Q: The target is an FHA domain-containing protein from Chloroflexota, possibly just one domain of it, with this sequence: MAGETRKFDHDTNPELTADPAIKPIDLGMPRPWRIALRLMDFQMQMIFDLGGTIVIGRAHPESGFYPDVDLGGFKGNEMGVSREHLYFKLDGDRVTVIDNGSANGTHLNGVWMKPHEAYPIRHGDEITLGLMKLQVELLTNPFF
The starting design is an 85-residue minibinder: RSVQVAIENLTDETVPLTVRWTDADGEEEEIDHSSAPGEILVIVVALGAVAEVDSIEGPVEVEAPNPKDFEVRIFKDRVEVEEEQ

Folding the sequences together gives this model.
Amino acid sequence: MAGETRKFDHDTNPELTADPAIKPIDLGMPRPWRIALRLMDFQMQMIFDLGGTIVIGRAHPESGFYPDVDLGGFKGNEMGVSREHLYFKLDGDRVTVIDNGSANGTHLNGVWMKPHEAYPIRHGDEITLGLMKLQVELLTNPFF
Amino acid sequence: RSVQVAIENLTDETVPLTVRWTDADGEEEEIDHSSAPGEILVIVVALGAVAEVDSIEGPVEVEAPNPKDFEVRIFKDRVEVEEEQ
Repeated sequence: MAGETRKFDHDTNPELTADPAIKPIDLGMPRPWRIALRLMDFQMQMIFDLGGTIVIGRAHPESGFYPDVDLGGFKGNEMGVSREHLYFKLDGDRVTVIDNGSANGTHLNGVWMKPHEAYPIRHGDEITLGLMKLQVELLTNPFF
Repeated sequence: RSVQVAIENLTDETVPLTVRWTDADGEEEEIDHSSAPGEILVIVVALGAVAEVDSIEGPVEVEAPNPKDFEVRIFKDRVEVEEEQ
């Protein structure tokens, strides 16, 4: 199974699956998912690779908290983004998002997300953190 | 902890970028990206690590020793790196 997070070697038995993935391995294999979050009105995108969990939110230096993606520099505070607002998470081979009990909530395509529940996400989805709207692009392995 | 590096294409042409960096988890990352005119690409770099932005004049390095964000500005004939305040 490839979900084992590191570099996902695929240890498979060859009876039906003489799958070459077992072999030369991971010669510079990129991470399973590359994600772009876009603020289209500003021609800006933030790109990260998702191999486990990425925390989206707003830094709070006074408490020493820093998310993986910090929206504070893009008016996150004014738009109601919480410090630890949302997680992107890889669940098997699917990308999910989880609101972490944010103060102003998260909407997926206009629908309110129940806190702490995982929601599958698809290319082109819109996620709103408080008032901040981000379009999600799921970018595949760059070796296409 | 991490530092955000904003890479801005200040030209009126599409600029191919190859960007290499160490992410907040210590993993080495690389992306090839076609930056549209006026586009800003933001990556998240481990504090104390180095990012490499390879564009029109070969690679330039951004060293993120401080918890302040950096800006890489791409012009027709040069690339400038500045620390944000």
Where do they meet?

A: Binder I40, L41 and V42 lie along the target strand running from M44 to D49, with I40 and V42 making backbone hydrogen bonds. Binder E30 reaches target R34, while binder R1 and Q4 touch a target loop at Y66 and D70. Every structure and binding effect described here is a computational prediction, not a measurement.

Q: With the starting design as the reference, what do the binder replacements S2H, E30Y and V42N do?

A: Computed binding goes down. The mutant has no reliable pose, so its contacts are unknown. Binder V42 normally rests against target M44, M46 and F74, a greasy patch that may suit polar asparagine poorly, though the other replacements could also matter.

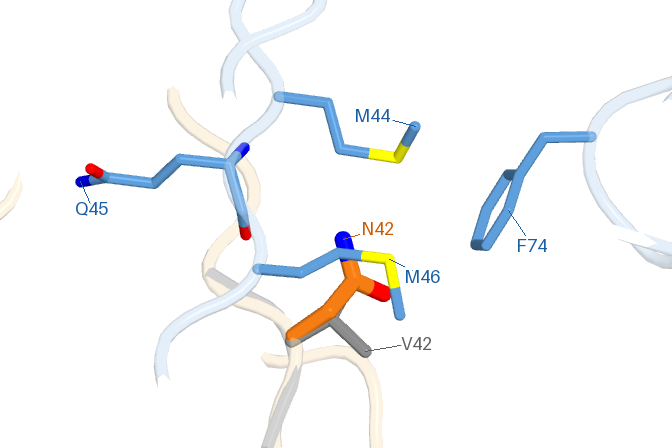
V42N, overlaid on the reference pose near target M44, Q45, M46 and F74, with the old side chain gray, the new one orange and target residues blue. These views use one predicted model apiece and draw its polar contacts as dashes; the text counts only contacts that most of the models share.

Q: What about Q4N with V42F?

A: The pair is predicted to be harmless, but the binder sits differently. The shorter N4 loses the hold on target D70. F42 leaves the hydrophobic patch and touches target Q45, keeping that backbone hydrogen bond. The reference stays.

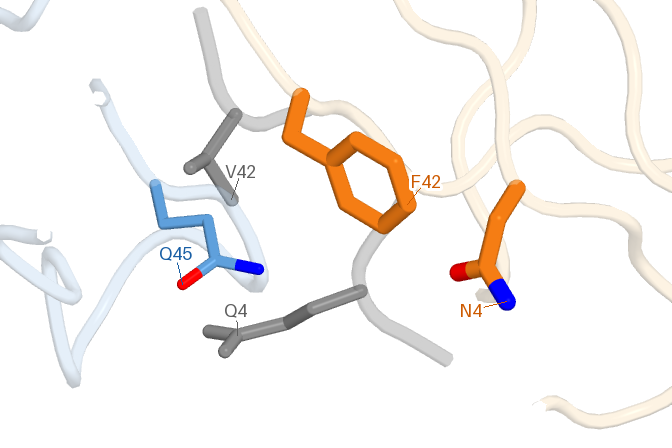
V42F and Q4N with target Q45, the old binder overlaid on the new pose.

Q: And E28Q with V42L?

A: Predicted affinity falls, and no dependable pose emerges. Binder E28 has no lasting target contact, so suspicion leans toward V42L. Leucine is still hydrophobic, but it may fit this arrangement less well than the compact, strand-favoring valine.

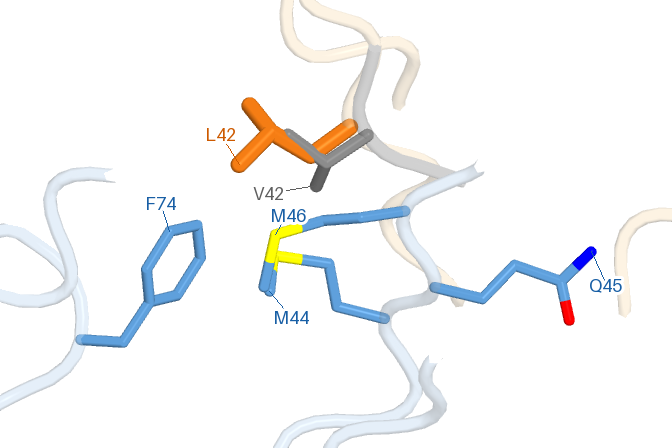
V42L beside target M44, Q45, M46 and F74.

Q: How does the mutant with R1D, E28K and L41Y fare?

A: It is predicted to be harmful, with its placement uncertain. In the reference, binder R1 leans on target Y66, and L41 on target Q45 and I47. Either contact could suffer, but the effects cannot be separated.

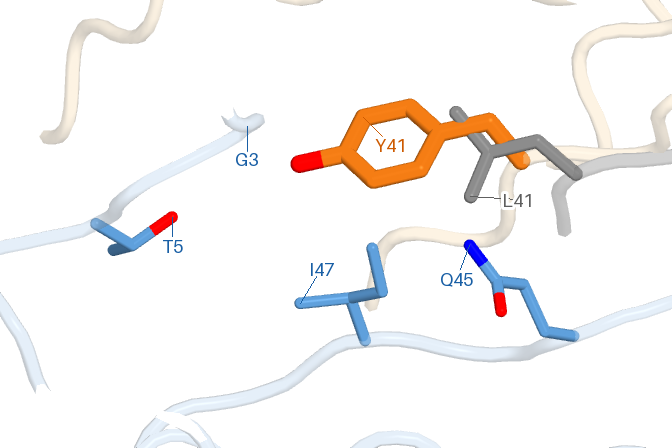
L41Y with target G3, T5, Q45 and I47.

Q: What happens with E28D, E30N and L41F?

A: Computed binding holds about level, so the reference stays. F41 covers target Q45 and I47 as leucine does, showing that a ring can fit. N30 keeps the backbone hydrogen bond to target R34, and D28 remains out of contact. Binder E39 loses its hydrogen bond to target Q45.

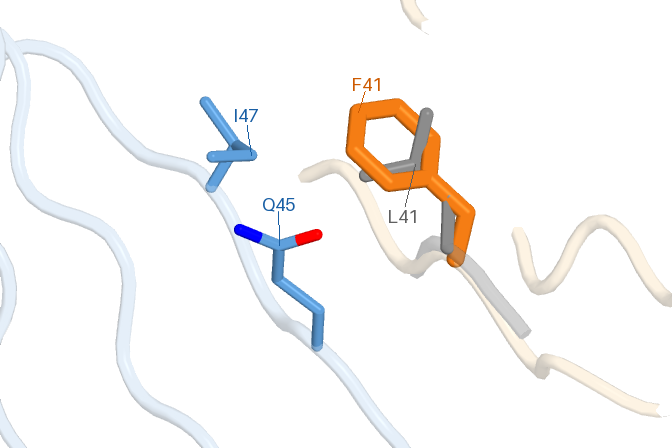
L41F against target Q45 and I47.

Q: Suppose the replacements are Q4R, I31L and L41R?

A: Predicted affinity falls, and the pose is unresolved. Binder Q4 normally hydrogen-bonds to the backbone of target D70, while I31 only grazes target R34 and I47. Arginine at 41 would bring a charge beside hydrophobic target I47, one possible cost.

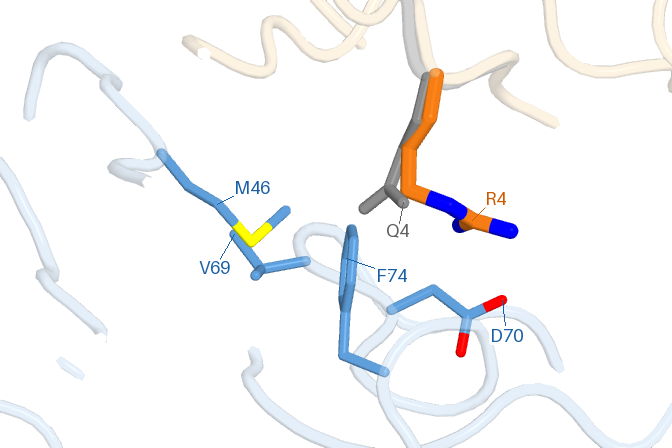
Q4R on the reference pose, near target M46, V69, D70 and F74.

Q: What do Q4N, E39Y and L41K do together?

A: They are predicted to be harmful, leaving no trustworthy pose. Q4N appears earlier in a tolerated mutant, which points tentatively to the other replacements. Those remove binder E39's hydrogen-bonding carboxylate beside target Q45 and again make position 41 positive.

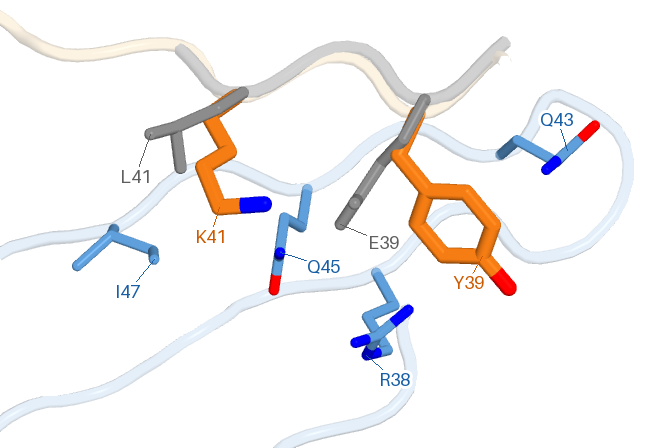
E39Y and L41K on the reference pose, with target R38, Q43, Q45 and I47.

Q: And A24V, E39K and L41R?

A: Down goes computed binding, without a settled pose. Binder A24 has no regular target contact, but E39 and L41 both meet target Q45. Positive side chains there might be repelled by nearby target R38.

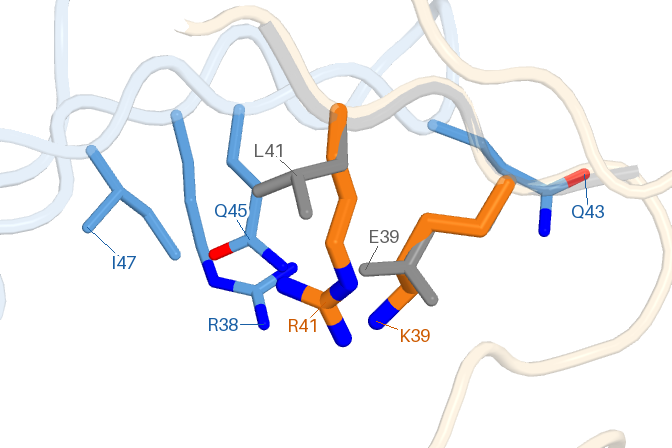
E39K and L41R on the reference pose, with target R38, Q43, Q45 and I47.

Q: What if I40V accompanies L41R?

A: Predicted affinity falls, and the binder cannot be placed with confidence. Binder I40 pairs with the backbone of target Q43 and Q45 and packs against M44. Valine could trim that packing, though arginine at 41 is a recurring suspect.

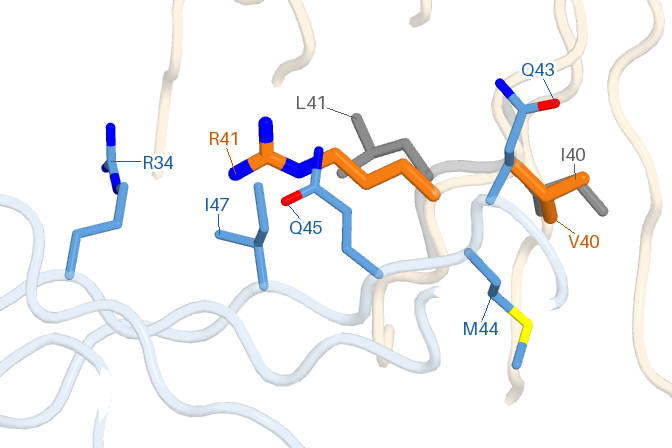
I40V and L41R on the reference pose, near target R34, Q43, M44, Q45 and I47.

Q: What comes of E27N, I31L and E57Q?

A: This mutant is predicted to be helpful and becomes the reference. Its contacts at these positions do not explain why: L31 brushes target R34 and I47 just as isoleucine does, and binder positions 27 and 57 make no stable contact before or after.

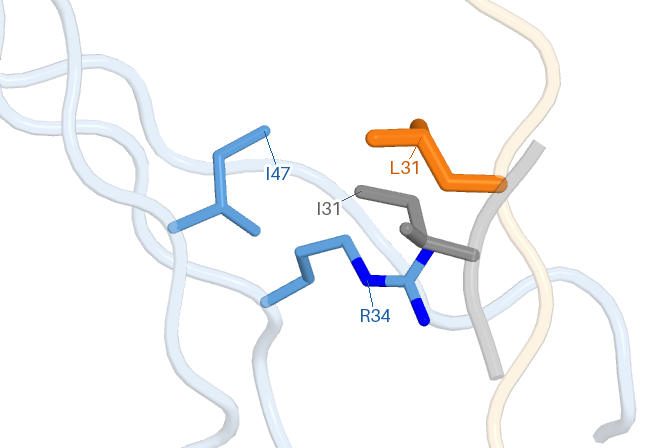
I31L near target R34 and I47.

Q: On that reference, how do E30I and I40D fare?

A: Computed binding goes down, although the contacts persist. I30 keeps the backbone bond to target R34 and the packing on F143. D40 still pairs with target Q43 and Q45 and touches M44, and binder Q4 gains contact with target M46. A charge against methionine may be the cost, but that is an inference.

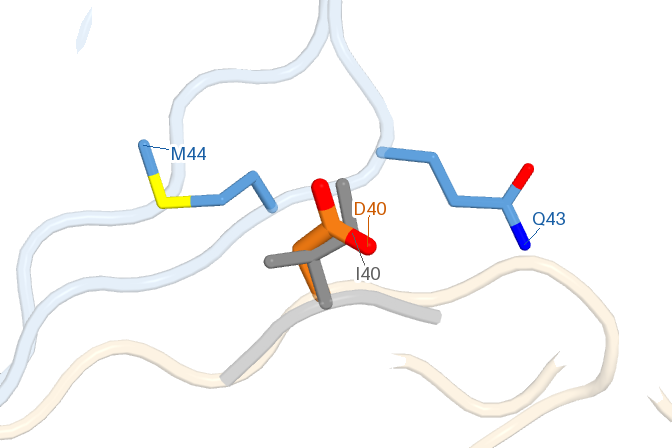
I40D beside target Q43 and M44.

Q: What about E29F, P37E and E39K?

A: Predicted affinity falls sharply, with no credible pose. In this reference, binder E29 forms a salt bridge with target R34 and a hydrogen bond with N141, despite lying near negative D49. Phenylalanine can make neither bond. The other replacements also disturb hydrogen-bonding positions, binder P37 at target Q43 and E39 at target Q45.

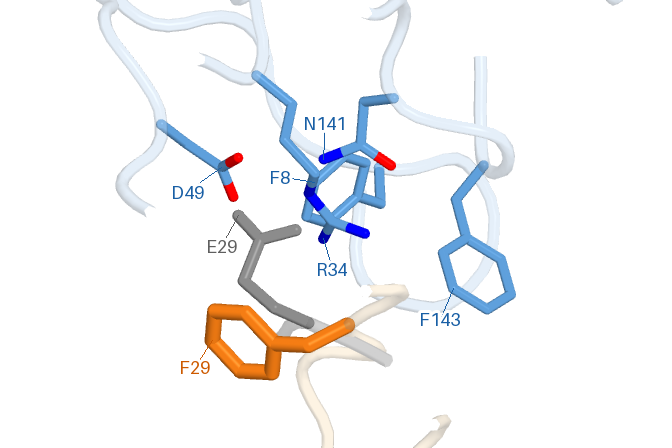
E29F on the reference pose, among target F8, R34, D49, N141 and F143.

Q: And E29Q with V50T and P65V?

A: Predicted affinity rises, making this the reference. Q29 trades the salt bridge for a hydrogen bond to target R34, keeps the one to N141, and rests on D49 without like-charge repulsion. That plausibly helps, though it is not isolated. Binder positions 50 and 65 stay off the target, while binder S2 and D25 gain hydrogen bonds to target D68 and the G51 backbone, respectively.

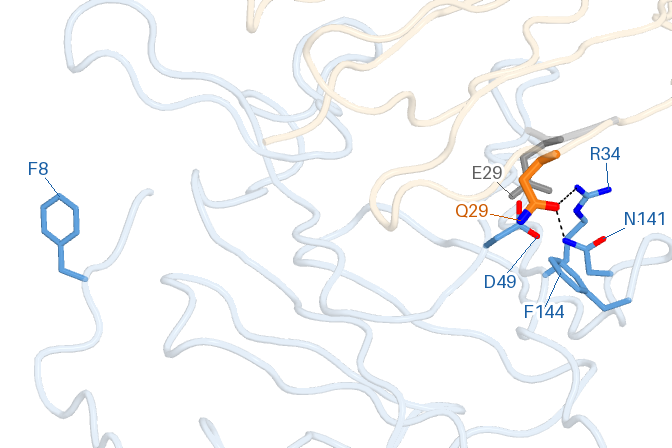
E29Q among target F8, R34, D49, N141 and F144.

Q: What is the effect of Q4V, N27D and Q29D?

A: Computed binding is about unchanged, in a different pose. V4 loses target D70, D29 loses target R34, N141 and D49, and position 27 remains out of contact. With the binder shifted, this says little about those contacts' worth in the reference, which stays.

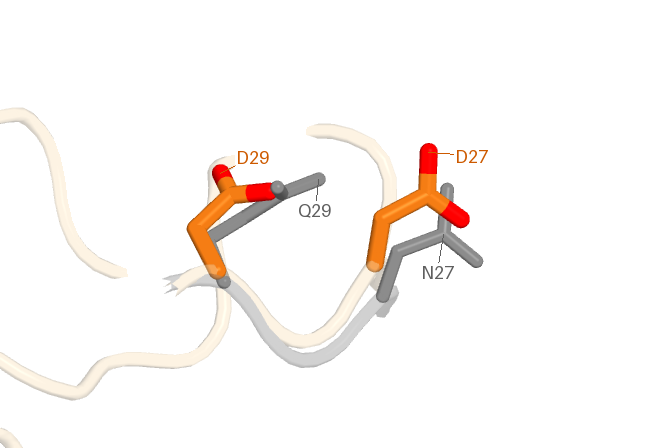
Q29D and N27D, with the old binder overlaid on the new pose.

Q: How about L41R with Q85K?

A: The pair is predicted to be very harmful, and the pose becomes unreliable. Binder Q85 only skims target P61 and Y66, whereas L41 sits on target Q45 and I47. Arginine is the likelier cause, given the other mutants carrying it.

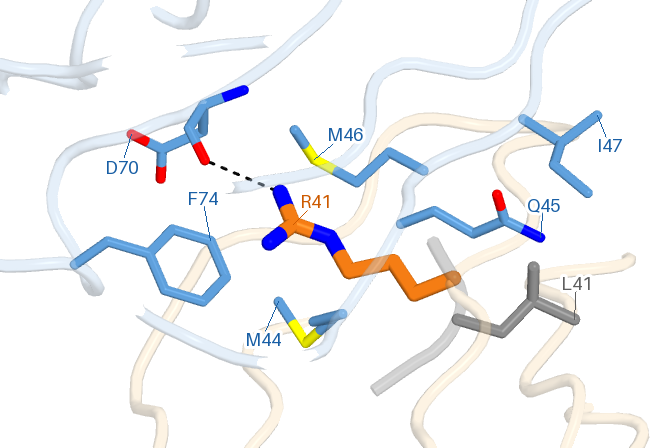
L41R with target M44, Q45, M46, I47, D70 and F74.

Q: What do A51M and K68G do?

A: Computed binding goes up greatly, and this mutant becomes the reference. Neither new residue holds the target, and binder position 68 gives up its packing on target Y66. Elsewhere, binder W21 now packs on target R34, and binder V44 pairs with the backbone of target I47. Binder D23 no longer sits near the like charge of target D49, while the hydrogen bonds from binder S2 and D25 disappear. The benefit seems indirect, perhaps from extended strand pairing, and cannot be assigned to either replacement.

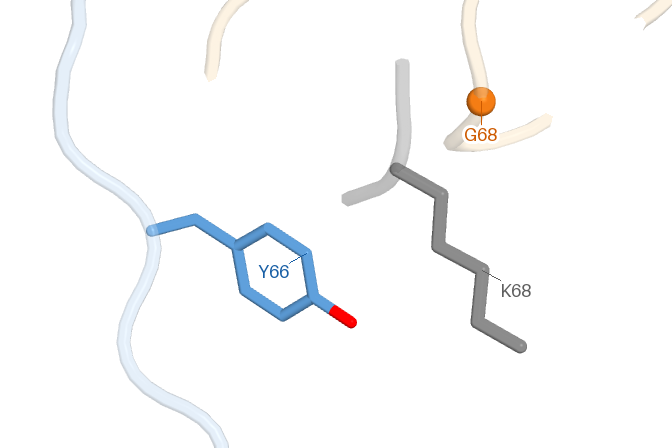
K68G near target Y66.

Q: And A36M, E39Q and L41N?

A: They are predicted to be harmless, and the reference stays. N41 replaces packing on target Q45 and I47 with a hydrogen bond to Q45, so a neutral polar residue can serve here. Q39 loosens its contact with target Q43 and grazes Q45, M36 remains marginal at target Q43, and binder V42 picks up target F74.

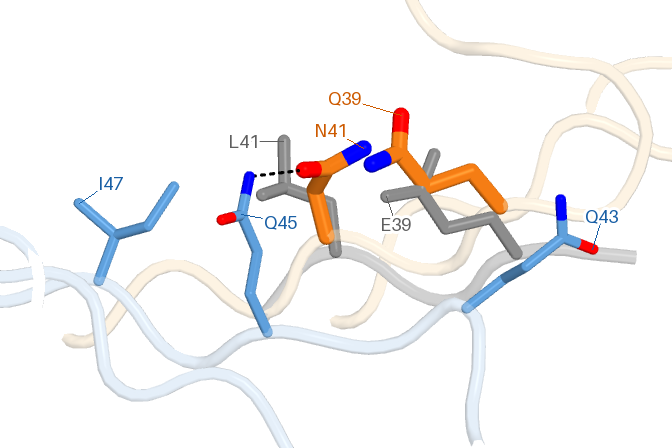
L41N and E39Q with target Q43, Q45 and I47.

Q: Which design is best overall?

A: The one carrying E27N, E29Q, I31L, V50T, A51M, E57Q, P65V and K68G. Its predicted affinity is far above the start's, and its modelled interface is confident. Its sequence is: RSVQVAIENLTDETVPLTVRWTDADGNEQELDHSSAPGEILVIVVALGATMEVDSIQGPVEVEAVNPGDFEVRIFKDRVEVEEEQ

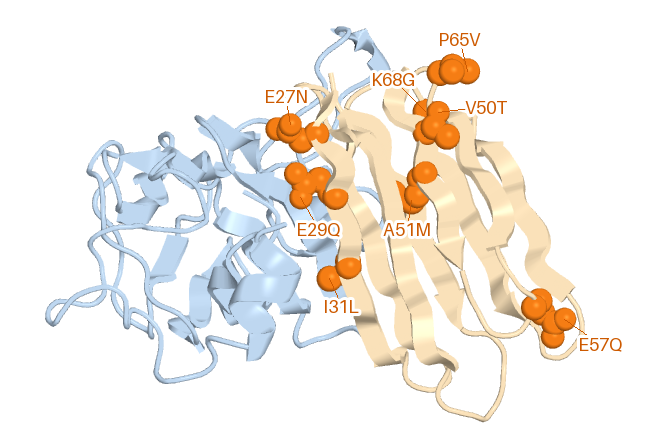
The final complex, with the target pale blue, the binder pale orange and side chains that differ from the start as orange spheres.

Q: What does this target want from a binder?

A: The predictions favor a strand whose positions 40, 42 and 44 pair with the backbone of target Q43, Q45 and I47. Hydrophobic, beta-branched side chains suit it: binder I40 on target M44, V42 on M44 and M46, and V44 on F48. Binder position 41 accepts leucine, phenylalanine or asparagine, depending on context.

Around target R34, they favor a neutral hydrogen-bonding residue such as binder Q29, supported by W21 packing and the backbone bond at position 30. Binder R1, S2 and Q4 add contacts with the target loop from Y66 to D70.

They disfavor mutants with positive charge at binder positions 39 or 41, aspartate at 40, phenylalanine at 29, or asparagine or leucine at 42, and they suggest keeping acids away from target D49. Each of these cautions is an inference, because every mutant combines several replacements.